# Substitutions in a nanobody against ZapA

The starting design is a 122-residue nanobody set against helices and a loop of the cell division protein ZapA from unclassified Flavobacteriales.

Target sequence: MEKLNIKISLANRLYPMNVNSSEEKVIRLSASKIEESLKNLRDKYSVKDNQDLLAMCALQLCVKLEKLKATKSLSKQKIIADISEIKKSISNVI

Starting nanobody: QVQLQESGGGLVQAGGSLRLSCAASGTIGSINQMGWYRQAPGKEREFVATIISSGSTNYADSVKGRFTISRDNAKNTVYLQMNSLKPEDTAVYYCAVLQLDPGRSTEWKEYWGQGTQVTVSS

This is the structural model for those sequences.
Amino acid sequence: MEKLNIKISLANRLYPMNVNSSEEKVIRLSASKIEESLKNLRDKYSVKDNQDLLAMCALQLCVKLEKLKATKSLSKQKIIADISEIKKSISNVI
Amino acid sequence: QVQLQESGGGLVQAGGSLRLSCAASGTIGSINQMGWYRQAPGKEREFVATIISSGSTNYADSVKGRFTISRDNAKNTVYLQMNSLKPEDTAVYYCAVLQLDPGRSTEWKEYWGQGTQVTVSS
């Protein structure tokens, strides 16, 4: 598996990284999404302090993550409920 | 979800002072930015000053040293103290709040007030 030396820019700092070639696309996409959020907060909404920018960005990402996790949990509960109904139907035949 | 009401505008002579207030009501998030923007006749709306719930402030260069933004988090109110006013400060001043709506949104949303007129005579 090929290793690559890359540099990622986040909040005006460079982070050198050694990554597998299979991971590079996801890492660059993730960094790009963070930088887009920071730029939007900075340029459109006039948030200037880097600590506030990162805190606001992190809050938004965590809210999105927790909402996604809740949706996934409800889908799992529905699948379990459907399996339980199938189990009842099978028991009634015997 | 958020309603904003500006007050404190009026007519003042050059060199004078005014204090603008903006009360936010409705569902207010814990982390937000409150700010002031202004629009002079025939011009685009421009940034004046902002303050984060952390207390961090930012000012347009044209108002630095003359204007002071502050907030009262208990009252959800933002203030703009305007000193050494110039005729060029004449505009409608708008209050804005930027937040993630609690329990509703995963995107930053910006709410605007109706504006208050500030007129500085020479």

Numbering is sequential along each chain, not by an antibody scheme. The binder's CDR1 touches the target's Tyr45 and Leu59, while CDR2 meets loop residues Ser46 to Lys48 and helical Asp52. CDR3 lies across the target's Leu41, Tyr45, Met56, Leu59, Gln60 and Lys64.

All structures and outcomes here are computed predictions, untested by experiment. Each design adds binder substitutions to the incumbent, the best design so far.

## 1. S56A/W108F

Following S56A/W108F, how does the binder compare with the incumbent? It is predicted to bind far worse, with no reliable placement on the target. In the incumbent, Ser56 in CDR2 hydrogen-bonds to the target's Asp52, and Trp108 in CDR3 rests against the target's Leu41, Met56 and Gln60, hydrogen-bonding to the last. Neither new side chain can donate a hydrogen bond, and either loss could matter.

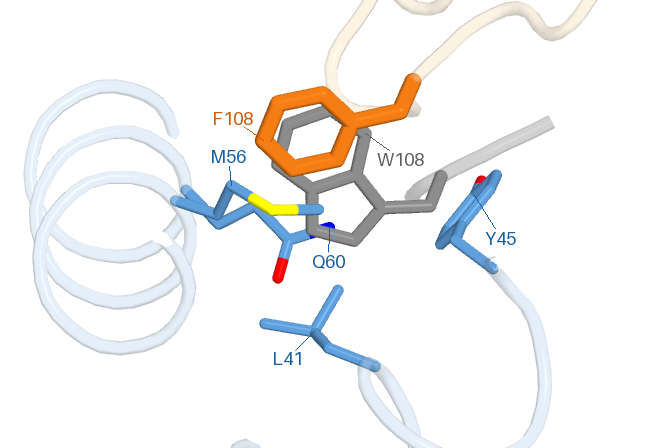
W108F, with the old side chain gray, the new one orange and target residues Leu41, Tyr45, Met56 and Gln60 blue. Here and below, any dashes link polar atoms that lie close in one sampled model; the text counts only contacts that most of the models share.

## 2. S56D/E107I

Does the S56D/E107I variant hold the target more tightly? Seemingly not: its predicted grip is far looser and its position uncertain. Aspartate at binder position 56 may repel the target's Asp52. Isoleucine in CDR3 cannot reproduce Glu107's hydrogen bond to the target's Gln60 or salt bridge with its Lys64. Either could be responsible.

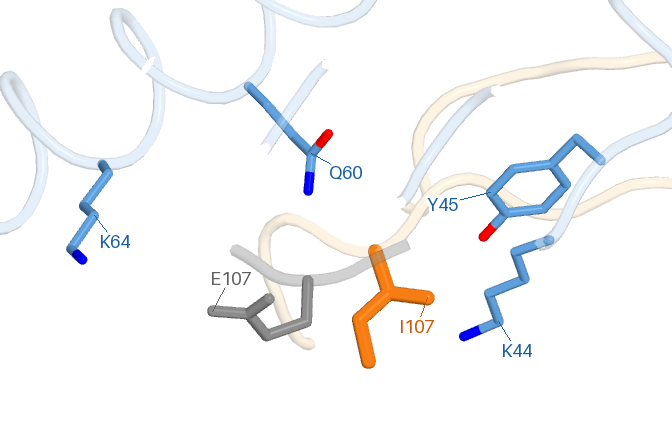
E107I beside target residues Lys44, Tyr45, Gln60 and Lys64.

## 3. S56R

What does S56R do to predicted affinity? It leaves it about the same, so the incumbent stays. Serine's hydrogen bond to the target's Asp52 gives way to salt bridges with its Asp49 and Asp52. Arginine suits this acidic patch, though the cost of ordering and desolvating it may cancel the benefit.

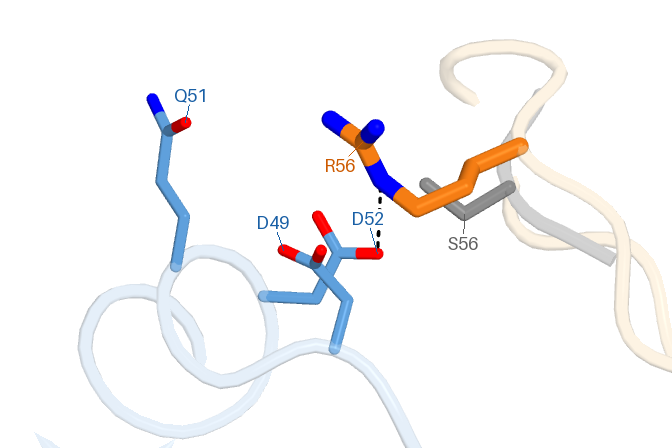
S56R near target residues Asp49, Gln51 and Asp52.

## 4. I31E

Would skipping I31E mean missing a better binder? No, predicted binding declines sharply, and no dependable arrangement emerges. Ile31 in CDR1 leans on the target's Leu59, and a charged carboxylate is probably a poor partner for that nonpolar surface.

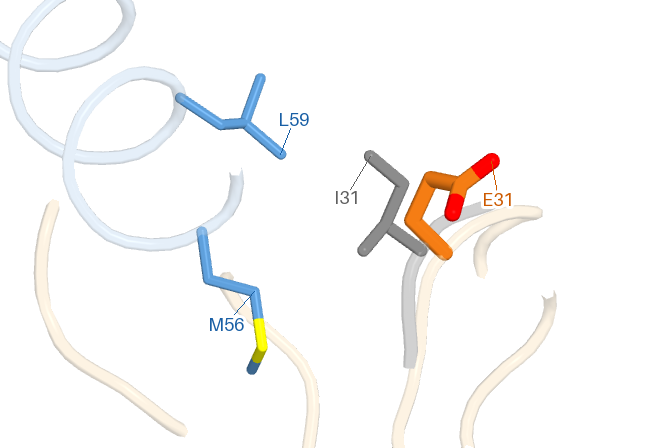
I31E laid onto the earlier design's pose, with target residues Met56 and Leu59.

## 5. I52F

Does I52F leave the target bound more firmly? Yes, more firmly in the prediction, and this design becomes the incumbent. Ile52 in CDR2 touches the target's Val47 and Asp52, whereas phenylalanine touches its Asp52 and Met56. The larger ring probably gains by reaching methionine, whose flexible, sulfur-containing side chain packs well against aromatics.

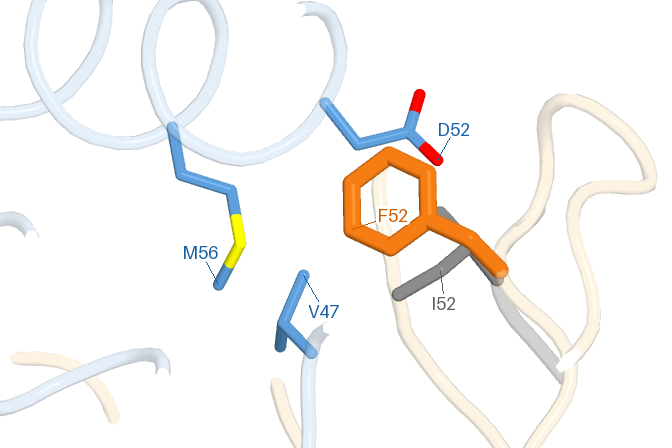
I52F among target residues Val47, Asp52 and Met56.

## 6. R104L

How does the binder compare after R104L? It is predicted to bind comparably, and the substitution is not kept. Either side chain at this CDR3 position only grazes the target's Lys67, which may be why removing the charge matters so little.

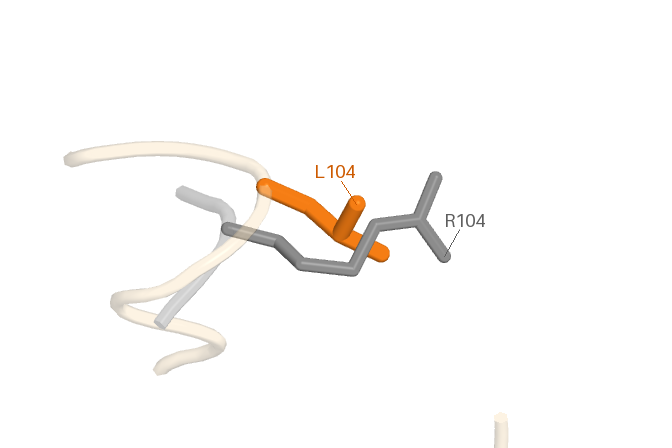
R104L, with no target residue close enough to be drawn.

## 7. L98P/E110K

Does L98P/E110K tighten the hold? Seemingly not: the modelled grip stays similar, and the incumbent remains. Both CDR3 positions keep touching the target's Tyr45, and Lys110 adds a hydrogen bond to the backbone of the target's Lys44.

Elsewhere, the binder gains contacts with the target's Val47, Val63 and Lys67, but its Ser54 and Trp108 lose hydrogen bonds to the target's Asp52 and Gln60, respectively. Gains and losses may balance.

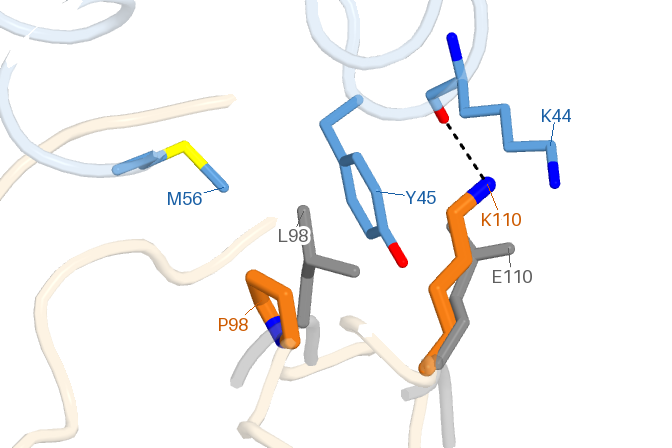
L98P/E110K near target residues Lys44, Tyr45 and Met56.

## 8. F52Y/S54H

What is the effect of F52Y/S54H on affinity? The prediction falls steeply, without a trustworthy binding mode. Tyrosine adds a hydroxyl to the ring that meets the target's Asp52 and Met56, while bulkier histidine replaces a CDR2 serine bonded to that aspartate. Crowding is plausible, but cannot be pinned on either substitution.

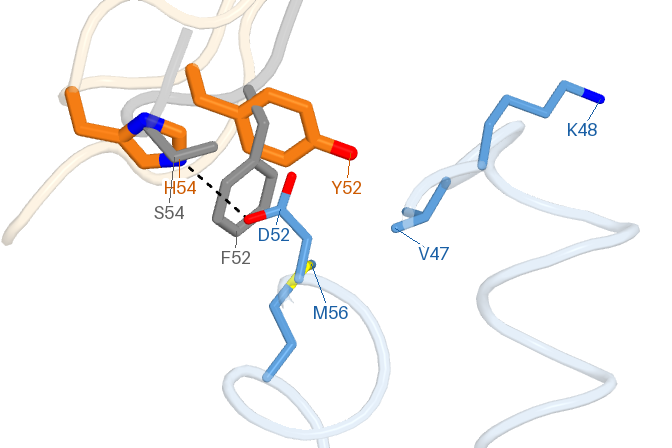
F52Y/S54H with target residues Val47, Lys48, Asp52 and Met56.

## 9. T50Q/W108M

Would passing over T50Q/W108M forfeit a better binder? No, predicted binding is much weaker and the placement unresolved. Thr50 in CDR2 hydrogen-bonds to the backbone of the target's Ser46, a spacing that longer glutamine may not fit. Methionine lacks Trp108's broad ring against the target's Leu41 and Met56, and its donor for Gln60. The effects cannot be separated.

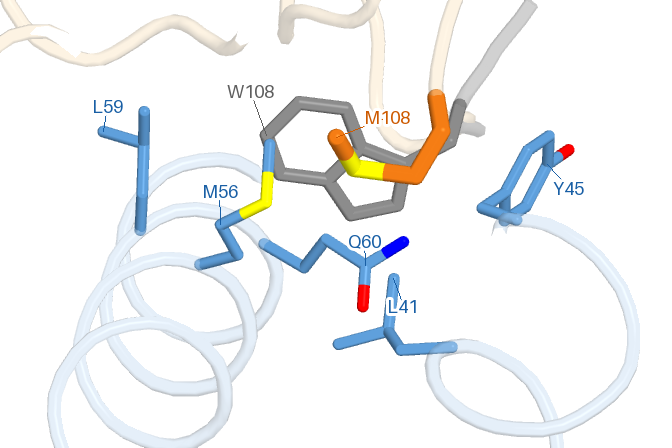
W108M among target residues Leu41, Tyr45, Met56, Leu59 and Gln60.

## 10. F52N/T106V

Is the target held more firmly with F52N/T106V? No, far less firmly by prediction, and the binder finds no convincing position. Asparagine removes the ring that meets the target's Met56. In CDR3, Thr106 touches the target's Lys64 and Lys67 and bonds to its Gln60 through the backbone, which valine could also do. The lost ring seems the likelier cause, though neither substitution is tested alone.

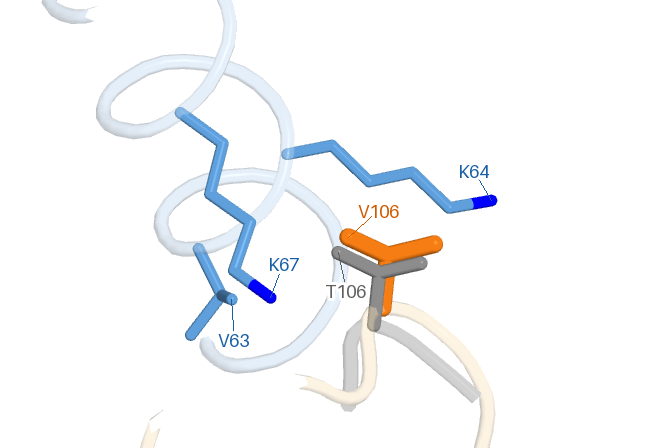
T106V beside target residues Val63, Lys64 and Lys67.

## 11. I31F/T106I

Where does I31F/T106I stand against the incumbent? It is predicted to bind better, and both substitutions carry forward. Binder position 31 extends its reach from the target's Leu59 to Ala55 and Met56 as well. Ile106 keeps the backbone bond to the target's Gln60 and the contacts with its Lys64 and Lys67, and adds Val63. Both appear to cover more nonpolar helix surface, so neither gets sole credit.

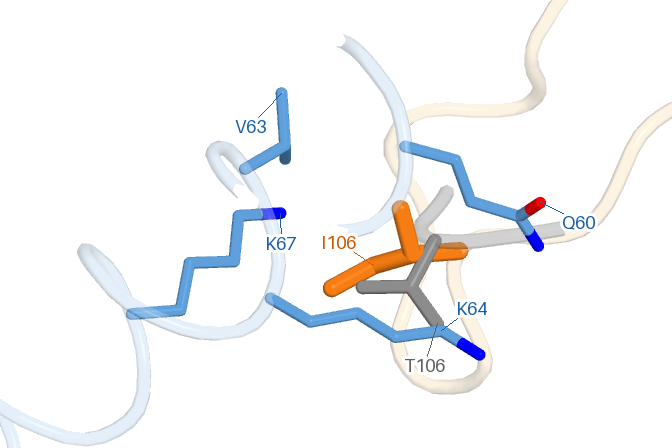
T106I with target residues Gln60, Val63, Lys64 and Lys67.

## 12. L98F

Does the L98F variant grip more tightly? Seemingly not: its predicted hold loosens, and Leu98 stays. Both side chains rest against the target's Tyr45, and the variant even gains hydrogen bonds elsewhere, to the target's Ser46 backbone and Lys67. The contacts do not explain the decline.

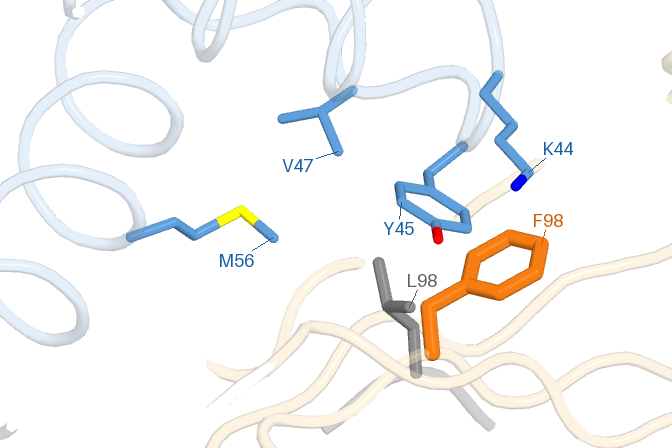
L98F near target residues Lys44, Tyr45, Val47 and Met56.

## 13. F31N

What does F31N do to computed affinity? It reduces it. Asparagine still touches the target's Leu59 but gives up Ala55 and Met56, and the binder's Thr50 loses its backbone partner, the target's Ser46. New CDR3 contacts with the target's Tyr45, Val63 and Lys67 evidently do not compensate. Together with I31E, this suggests that position 31 needs a hydrophobic side chain.

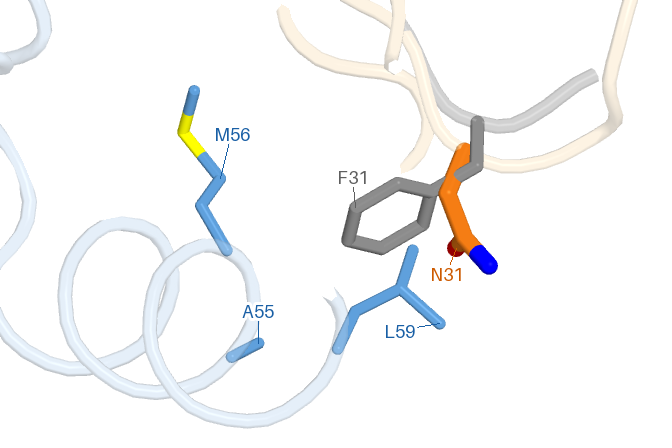
F31N beside target residues Ala55, Met56 and Leu59.

## 14. F52L/S56Q

Would leaving out F52L/S56Q cost a better binder? No, predicted binding declines. Leucine touches the target's Asp52 but misses its Met56, and glutamine only brushes the aspartate that serine bonds to. The binder's Phe31, Thr50 and Ser54 also lose contacts with the target's Ala55, Ser46 and Asp52, respectively. Either substitution may unsettle CDR2.

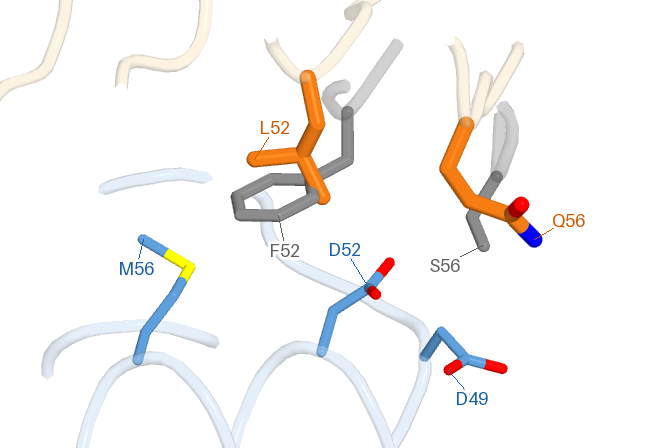
F52L/S56Q near target residues Asp49, Asp52 and Met56.

## 15. Q33L/E110Q

Does Q33L/E110Q give a firmer hold on the target? Yes, the predicted hold is firmer, making this the incumbent. Gln33 in CDR1 bonds to the backbone of the target's Tyr45 and touches its Val47, whereas leucine only skims both. Gln110 keeps glutamate's contact with that tyrosine, without the charge.

CDR2 rearranges its contacts: the binder's Asn58 and Tyr59 now hydrogen-bond to the target's Lys48, and Phe52 reaches its Val47. Bonds from the binder's Thr50 and Asn58 to the target's Ser46 disappear, as does Ser54's to the target's Asp52. This reseating may underlie the gain, but which substitution drives it is unknown.

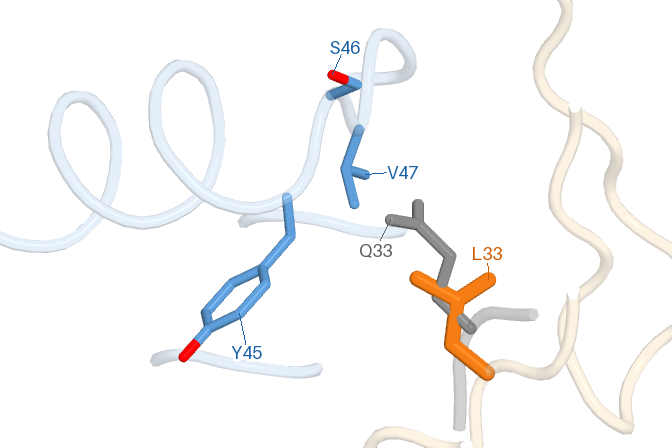
Q33L beside target residues Tyr45, Ser46 and Val47.

## 16. S56Y

How does the binder fare following S56Y? It is predicted to bind far worse, so Ser56 stays. Tyrosine lies against the target's Asp49 and forfeits the hydrogen bond to its Asp52. The binder's Phe31, Phe52 and Asn58 also lose contacts with the target's Ala55, Val47 and Lys48, respectively. Unlike flexible, positive arginine, the rigid ring seems to disturb its neighbours without pairing with the acidic patch.

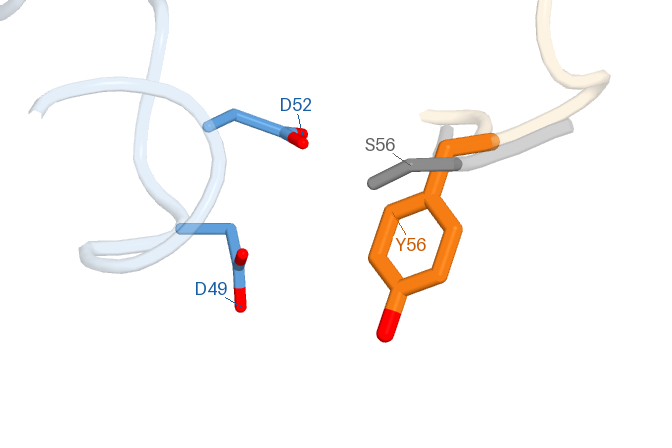
S56Y near target residues Asp49 and Asp52.

## What this target wants

The best design is design 15, which carries I31F/Q33L/I52F/T106I/E110Q. It is predicted to bind far better than the start, with moderate confidence in the modelled interface.

Final nanobody: QVQLQESGGGLVQAGGSLRLSCAASGTIGSFNLMGWYRQAPGKEREFVATIFSSGSTNYADSVKGRFTISRDNAKNTVYLQMNSLKPEDTAVYYCAVLQLDPGRSIEWKQYWGQGTQVTVSS

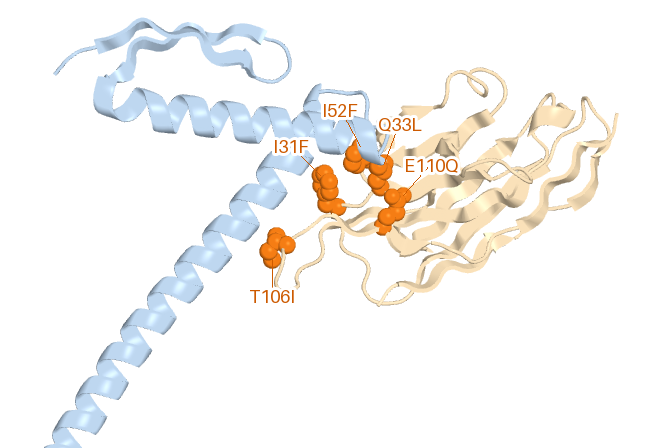
The whole final complex, with the target pale blue, the binder pale orange and side chains that differ from the start as orange spheres.

The predictions favor hydrophobic coverage of the target's helix from Ala55 to Val63. The binder's Phe31 and Phe52 both reach the target's Met56, and its Leu100 and Ile106 both reach Val63. The evidence is most direct for phenylalanine at binder position 52 and against polar residues at 31.

They also favor keeping polar partners: binder Ser56 for the target's Asp52, with arginine tolerated, and binder Asn58 and Tyr59 for the target's Lys48. The binder's Glu107 pairs with the target's Gln60 and Lys64, while Trp108 both bonds to Gln60 and covers the target's Leu41, Tyr45 and Met56. Replacing Glu107 or Trp108 goes with large predicted losses, though always alongside another substitution. Leu33 and Gln110 are likewise supported only as a pair.

Binder position 104 appears tolerant, but added bulk does not help everywhere: the predictions argue against tyrosine at binder position 56 and phenylalanine at 98.